# Reviewing a minibinder against a DUF86 domain-containing protein

The starting design was a 77-residue minibinder that laid its β-strands across the helices of a DUF86 domain-containing protein from Methanocaldococcaceae.

Target sequence: MLWYDTETKELFQTLQVCVDVAMDVVAMLVKDVGLNVEDDYTNIEKLLNHNIITKEEATLLKQYNGLRNAIVHKYDKLNLEVVKEGLKRIDELYEIIIKLIEFYEKVEQ

Starting design: SPFVPENARLLRRVEFDMGDSRLIIEIYEDENGNRYYSIERTDPDDDRTQVLQLLSLPSGRIIGRVDGEEFVLDLAQ

A model of the two together, with the target as the first chain:
């Protein structure tokens, strides 16, 4: 069953946009440092294993990727409280995106 | 009506070309030290632009606007 609340739609869309942007930046950085681009989870692991992101950052990215995938599939297990809990750290996710872009700009040289 | 106040100061702007899409990411700070985050994502294939804007307040409240629709998430409660 789909959500009917306008605020719920905006919360899901916010999460989806931020995570999609993050995964795109992760994939582009994997490619830029000469690694094969794979699925989002694997790409995050590649950045962690190359010390480009911290373990804490990798954990947050993986958690958000999992939550976004749950939203996209719209399964019965999706729970608004889980989404709200996930959004508590959305500003941290945004900062990771910027950190990765700034790292990309340096690697580009 | 702009989400980011006209008197807010631009702290960071990044443009990132991913080939299939383009990102513009900005951070602003207002006179009170509140930070605004803006992501604009353009998909060249369907000529659509998504805009997400966030205000993160010290209280833990997040105010957002996605494609012109505002929402509030109060994490302190």
């Amino acid at each position: 069953m789909l959500w009917y609340d306008t605020e719920t739609k905006e919360l899901f869309q916010t999460l989806q946009v931020c995570v999609d942007v993050a995964m795109d930046v992760v994939a582009m950085l994997v490619k830029d440092v000469g690694l094969n681009v794979e699925d989002d989870y694997t790409n995050i692991e590649k950045l962690l294993n190359h010390n480009i992101i911290t373990k804490e950052e990798a954990t947050l990215l993986k958690q958000y990727n999992g939550l976004r995938n749950a939203i996209v599939h719209k399964y019965d297990k999706l729970n608004l409280e889980v989404v709200k809990e996930g959004l508590k750290r959305i500003d941290e996710l945004y900062e990771i995106i910027i950190k990765l872009i700034e790292f990309y700009e340096k690697v580009e040289q | 009506s702009p989400f980011v106040p006209e008197n807010a100061r631009l702290l960071r702007r990044v443009e990132f070309d991913m080939g299939d899409s383009r990102l513009i990411i900005e951070i602003y700070e207002d006179e009170n030290g509140n930070r605004y985050y803006s992501i604009e994502r353009t998909d060249p294939d369907d000529d659509r632009t998504q805009v997400l804007q966030l205000l993160s307040l010290p209280s833990g409240r997040i105010i957002g606007r996605v494609d012109g629709e505002e929402f509030v998430l109060d994490l302190a409660q």

Binder V14, F16, I25, I27, Y37 and I39 covered a largely hydrophobic stretch that included target Y94, I98 and I101, while binder R12 and R41 formed salt bridges with target E102 and D24. Further along the sheet, binder L54 met target I90, and binder F71 lay against target E10, L11 and T14.

All structures and binding outcomes here were computed by a prediction model, and none was measured experimentally. Each mutant was made from, and compared with, the best design up to that point, called the working design.

## 1. Binder position 23

L to V at position 23 was predicted to be about neutral for binding. The shorter side chain on strand 2 still reached target V21, and binder I25 picked up target I97. Valine apparently sufficed here, but the working design kept leucine.

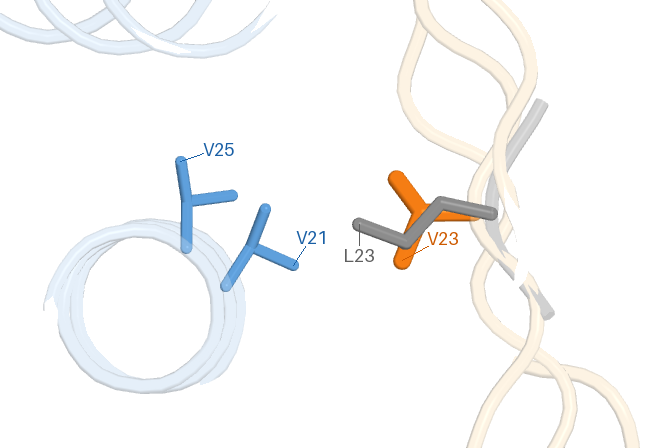
L to V at position 23 near target V21 and V25, with the old side chain gray, the new one orange and target residues blue. The close-ups each come from a single predicted structure, whose polar contacts are dashed; some don't hold up in repeat predictions, and the text doesn't count them.

## 2. Binder position 35

Applied to this binder, R to N at position 35 was predicted to be detrimental. The arginine on strand 3 had only grazed target E95, and asparagine made no lasting contact. Losing a positive charge near that glutamate may explain the decline.

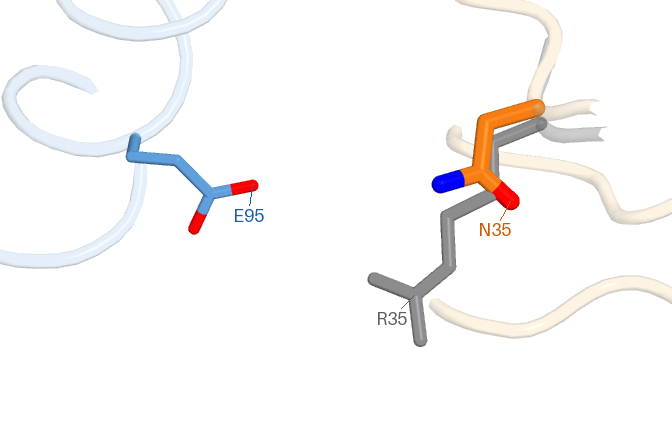
R to N at position 35, shown with target E95.

## 3. Binder position 26

In the mutant with E to H at position 26, predicted recognition of the target was poorer. Neither side chain engaged the target from strand 2, so the effect was presumably indirect. Binder V66 lost target E10 and binder F71 lost target L11, although binder L75 gained target L87.

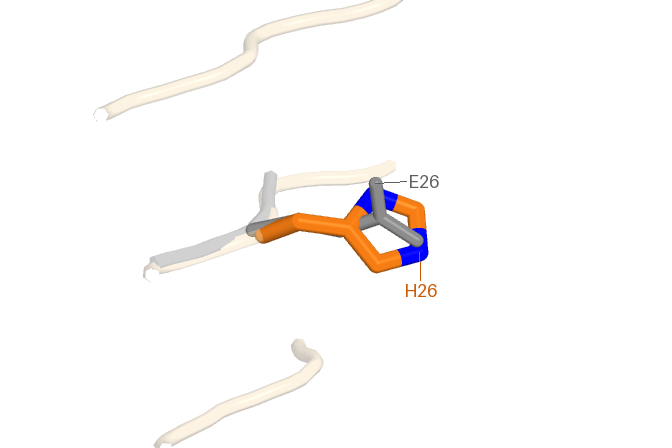
E to H at position 26, with no target residue close enough to draw.

## 4. Binder position 16

F to W at position 16 had an unfavorable effect on computed binding. Both rings, on strand 1, rested against target V25, M28, I101 and Y104, so the extra bulk found no new partner. Binder V66 lost target E10, but the contacts offered no clear explanation.

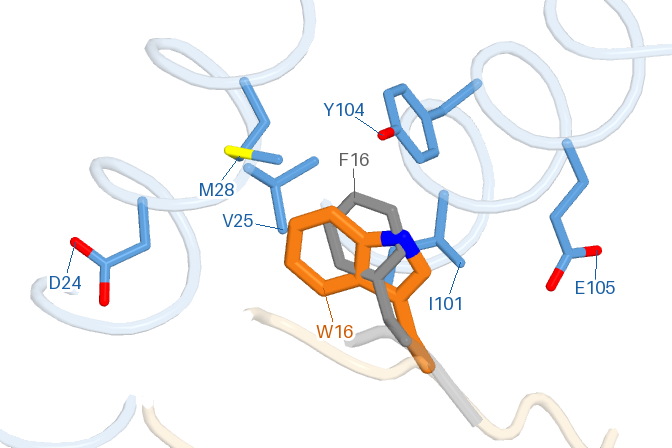
F to W at position 16 among target D24, V25, M28, I101, Y104 and E105.

## 5. Binder position 39

I to V at position 39 was expected to weaken binding. Valine on strand 3 still touched target Y94, though with one carbon fewer it may have filled the space less well. Elsewhere, binder L75 gained target L87 and binder V66 lost target E10.

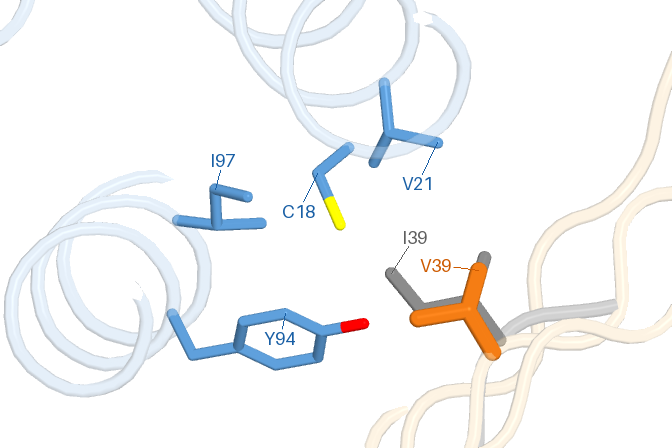
I to V at position 39 near target C18, V21, Y94 and I97.

## 6. Binder position 12

With R to F at position 12, modelled recognition was far poorer. Arginine on strand 1 had formed a salt bridge with target E102, which an uncharged ring cannot do. The mutant could not be placed reliably on the target, so its contacts were unknown.

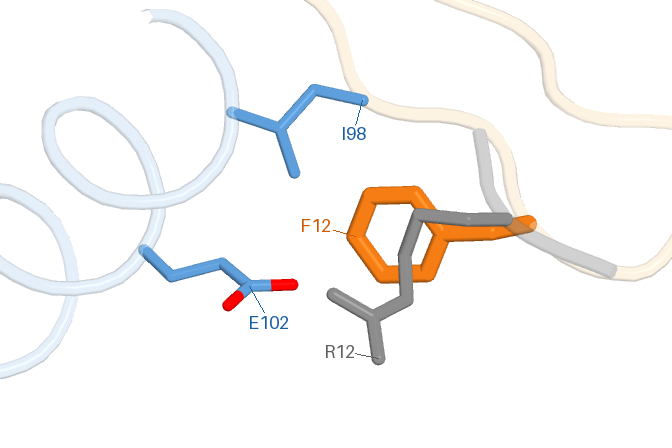
R to F at position 12, laid onto the earlier design's pose beside target I98 and E102.

## 7. Binder position 12

R to H at position 12 was strongly unfavorable for predicted binding, again leaving no trustworthy pose. Histidine is polar, but shorter than arginine and mostly uncharged at neutral pH. It probably could not replace the salt bridge to target E102, and arginine stayed.

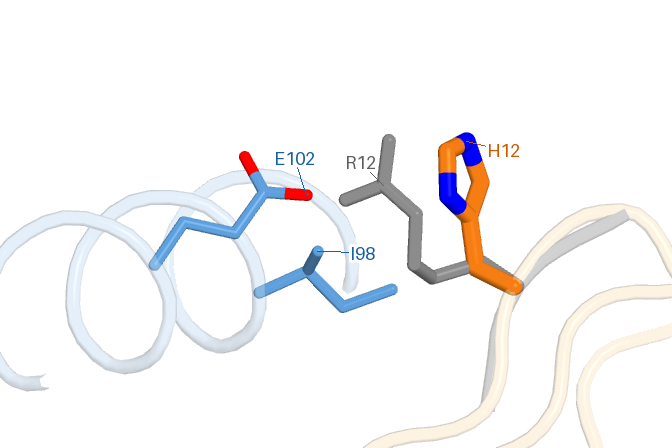
R to H at position 12, superimposed on the earlier design's pose near target I98 and E102.

## 8. Binder position 54

L to H at position 54 was predicted to be highly beneficial, and this mutant became the working design. Leucine on strand 4 had touched only target I90. Histidine kept that contact, added target Y94 and hydrogen-bonded to target D91, suggesting that a polar ring suited this partly charged patch.

Binder S56 also gained a hydrogen bond to target D91, binder Q50 reached target V17, and binder I25 reached target I97. In exchange, binder V66 lost target E10 and binder F71 lost target L11 and T14.

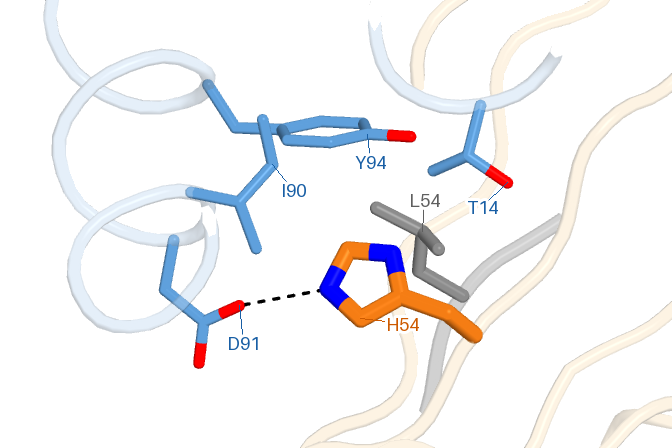
L to H at position 54 with target T14, I90, D91 and Y94.

## 9. Binder position 27

In the mutant with I to F at position 27, computed recognition was much poorer. The ring on strand 2 extended the contact from target I98 to Y94 and E95, and new contacts appeared elsewhere. However, binder H54 lost its hydrogen bond to target D91, binder I25 lost target Y94, and binder F16 lost target V25. The added bulk may have disturbed more valuable interactions.

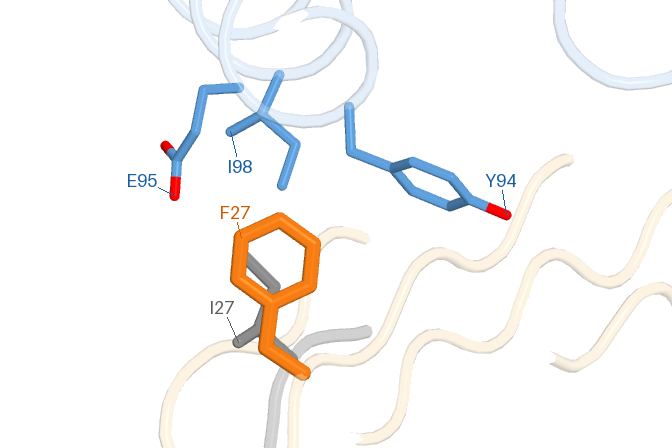
I to F at position 27 beside target Y94, E95 and I98.

## 10. Binder position 71

F to W at position 71 was favorable for predicted binding and joined H54 in the working design. Phenylalanine on strand 6 had been left touching only target E10. Tryptophan covered target E10, L11 and T14 and hydrogen-bonded to T14, so both its broader ring and its NH plausibly helped. Binder V66 regained target E10, while binder L73 traded target E7 and L11 for K84.

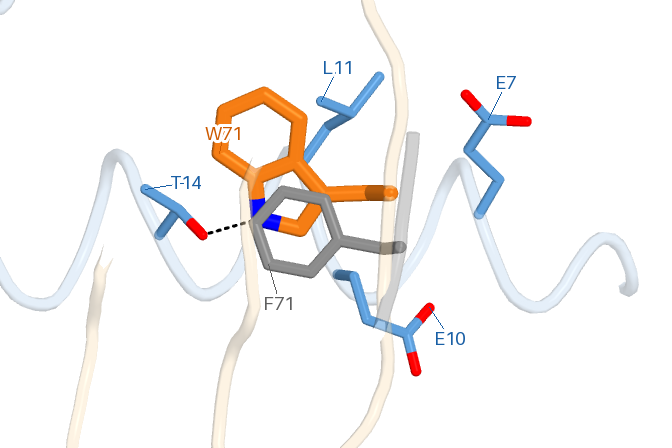
F to W at position 71 with target E7, E10, L11 and T14.

## 11. Binder position 14

V to M at position 14 was predicted to be detrimental to binding. Methionine on strand 1 met the same target residues as valine: I98, I101 and E102. Its length may have unsettled its neighbors, since binder R12 lost a salt bridge it had acquired with target E95, and binder I25 lost target Y94 and I97.

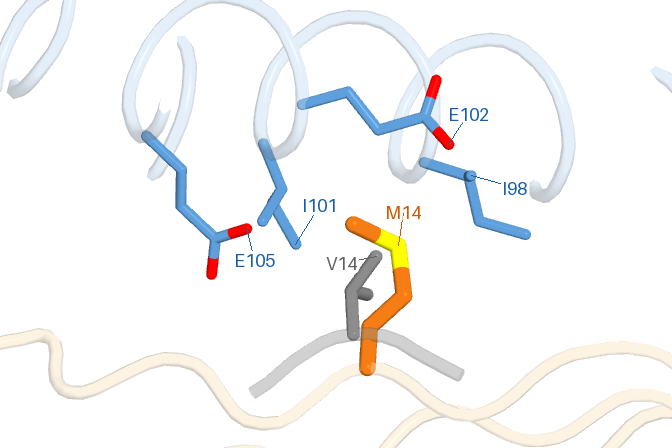
V to M at position 14 near target I98, I101, E102 and E105.

## 12. Binder position 12

With R to K at position 12, modelled recognition was essentially intact. Lysine preserved the contact with target I98 and the salt bridge to target E102, though not the bridge to E95. Set beside phenylalanine and histidine, this suggested that a long, positive side chain reaching E102 was what mattered. The working design retained arginine.

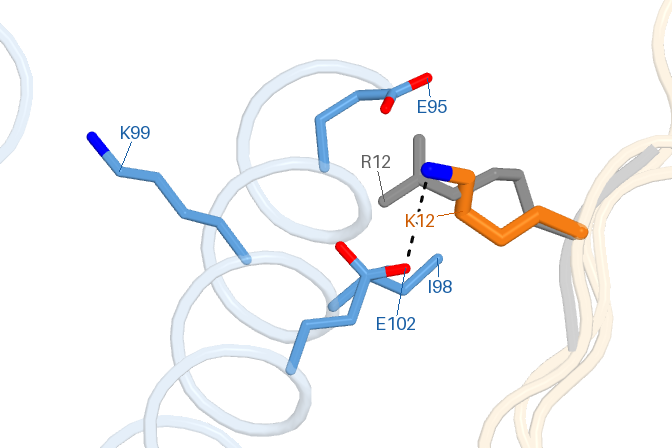
R to K at position 12 with target E95, I98, K99 and E102.

## 13. Binder position 62

I to S at position 62 had a strongly unfavorable effect on computed binding. Isoleucine on strand 5 had only brushed target L87 and K88, and serine held no contact. Binder W71 gained target L87 and binder L75 gained target K84, but binder H54 lost its hydrogen bond to target D91. The isoleucine may have supported the surrounding structure.

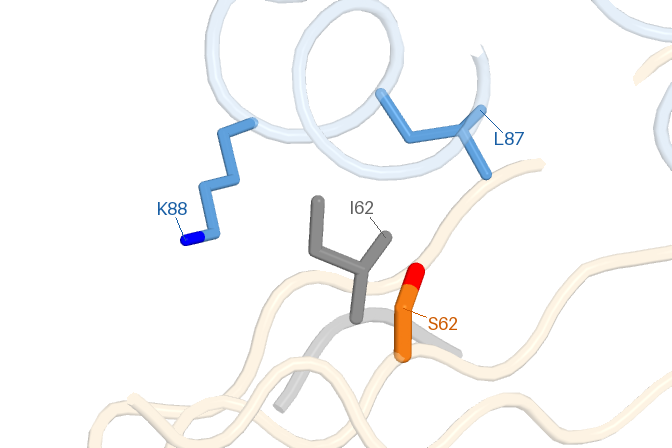
I to S at position 62 near target L87 and K88.

## 14. Binder position 54

H to N at position 54 was expected to impair binding. Asparagine only skimmed target I90, D91 and Y94 and lacked histidine's hydrogen bond, so polarity alone seemed insufficient. Binder Y37 gained a hydrogen bond to target E95, but binder R12, V14 and F16 lost target E95, E102 and V25, respectively.

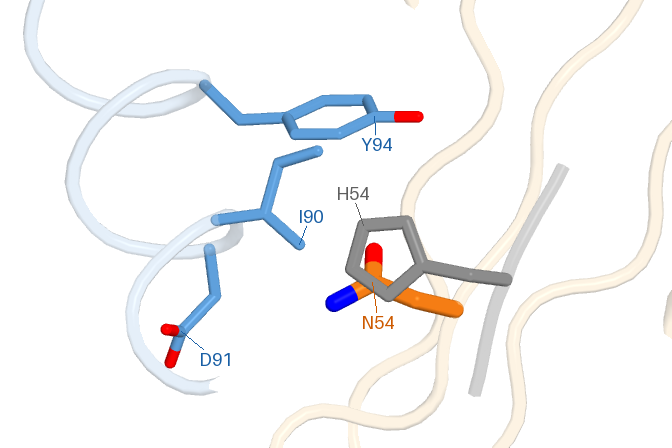
H to N at position 54 with target I90, D91 and Y94.

## 15. Binder position 69

In the mutant with E to V at position 69, predicted recognition was about unchanged. Valine on strand 6 kept the contact with target E10 while removing a negative charge beside it. That apparent repulsion seemed to cost little, and glutamate stayed.

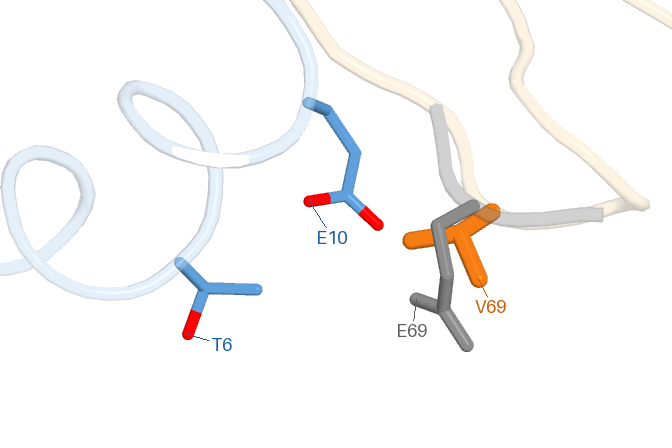
E to V at position 69 near target T6 and E10.

## 16. Binder position 72

V to L at position 72 was roughly neutral for computed binding and was not adopted. Valine's backbone on strand 6 had hydrogen-bonded to target E7, whereas leucine made no persistent contact. That bond therefore appeared dispensable.

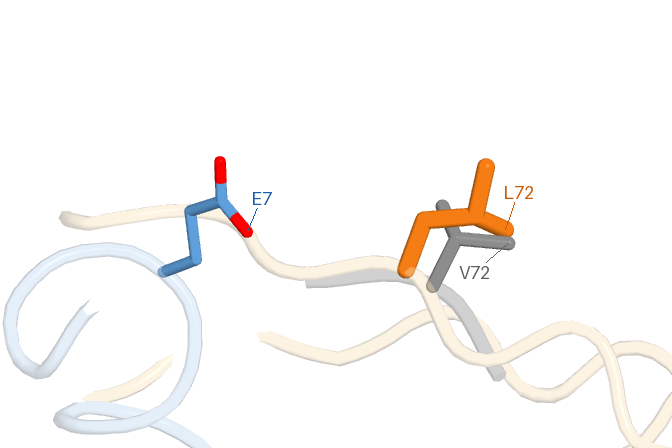
V to L at position 72, shown with target E7.

## 17. Binder position 54

H to V at position 54 was predicted to be severely detrimental. Valine made only glancing contact with target T14, I90 and Y94, and its side chain could not hydrogen-bond to target D91. Binder S56 also lost its bond to D91, and binder I25 lost target Y94. Like leucine and asparagine, valine seemed unable to supply histidine's combination of ring surface and hydrogen bonding.

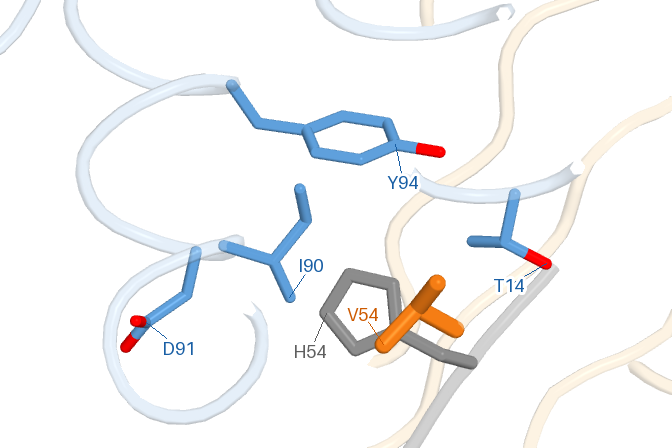
H to V at position 54 with target T14, I90, D91 and Y94.

## 18. Binder position 75

With L to K at position 75, modelled recognition stayed about level. Lysine in this loop still lay against target K88 and added a backbone hydrogen bond to it. Binder Y37 gained a hydrogen bond to target D91, binder L52 gained target C18, and binder V14 lost target E102. These shifts brought no clear advantage, and leucine remained.

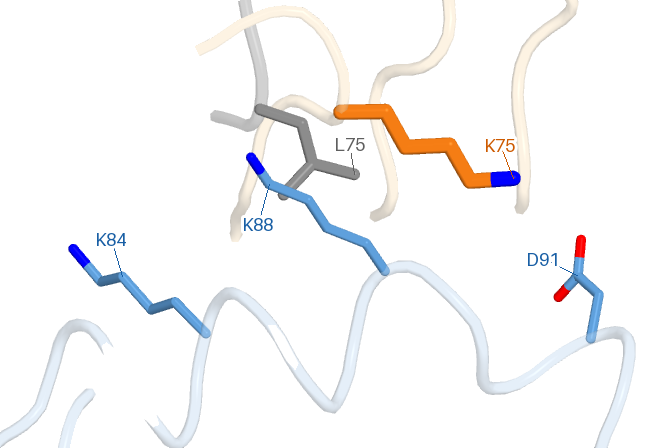
L to K at position 75 near target K84, K88 and D91.

## 19. Binder position 69

E to S at position 69 was about neutral for predicted binding and was not carried forward. Serine still touched target E10 without the like charge. As with valine, removing that charge brought no evident benefit.

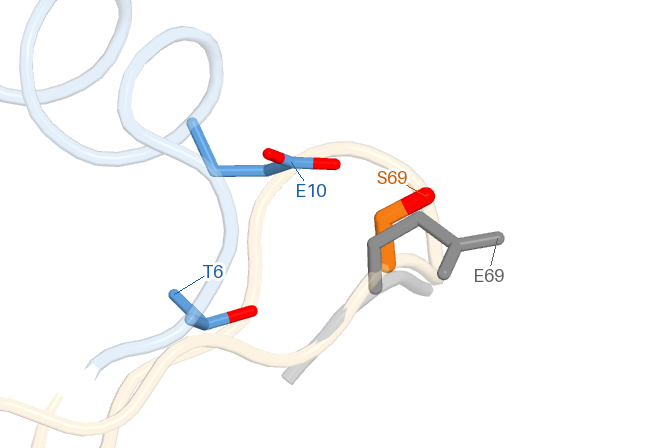
E to S at position 69 beside target T6 and E10.

## The final design

The best design was the mutant from section 10, which combined L to H at position 54 with F to W at position 71. It was predicted to bind far better than the starting design, with a confidently modelled interface.

Final sequence: SPFVPENARLLRRVEFDMGDSRLIIEIYEDENGNRYYSIERTDPDDDRTQVLQHLSLPSGRIIGRVDGEEWVLDLAQ

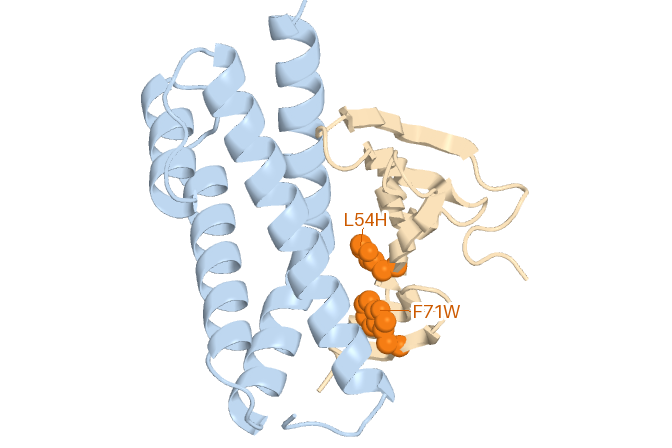
The whole final complex, with the target pale blue, the binder pale orange and side chains that differ from the start as orange spheres.

## What this target wants from a binder

The predictions favored a hydrophobic sheet with well-placed polar partners. Histidine at binder position 54 covered target I90 and Y94 and, alongside binder S56, hydrogen-bonded to target D91. Tryptophan at binder position 71 covered target E10, L11 and T14 and hydrogen-bonded to T14. Binder position 12 called for arginine or lysine to pair with target E102.

Across target Y94, I98, I101 and their neighbors, the predictions favored the existing sizes of binder V14, F16, I27 and I39. They argued against enlarging the first three, trimming I39, or placing leucine, valine or asparagine at binder position 54. Binder E26, R35 and I62 also appeared worth keeping despite little or no direct contact. Binder positions 23, 69, 72 and 75 tolerated the mutations tried, but offered no clear predicted gain.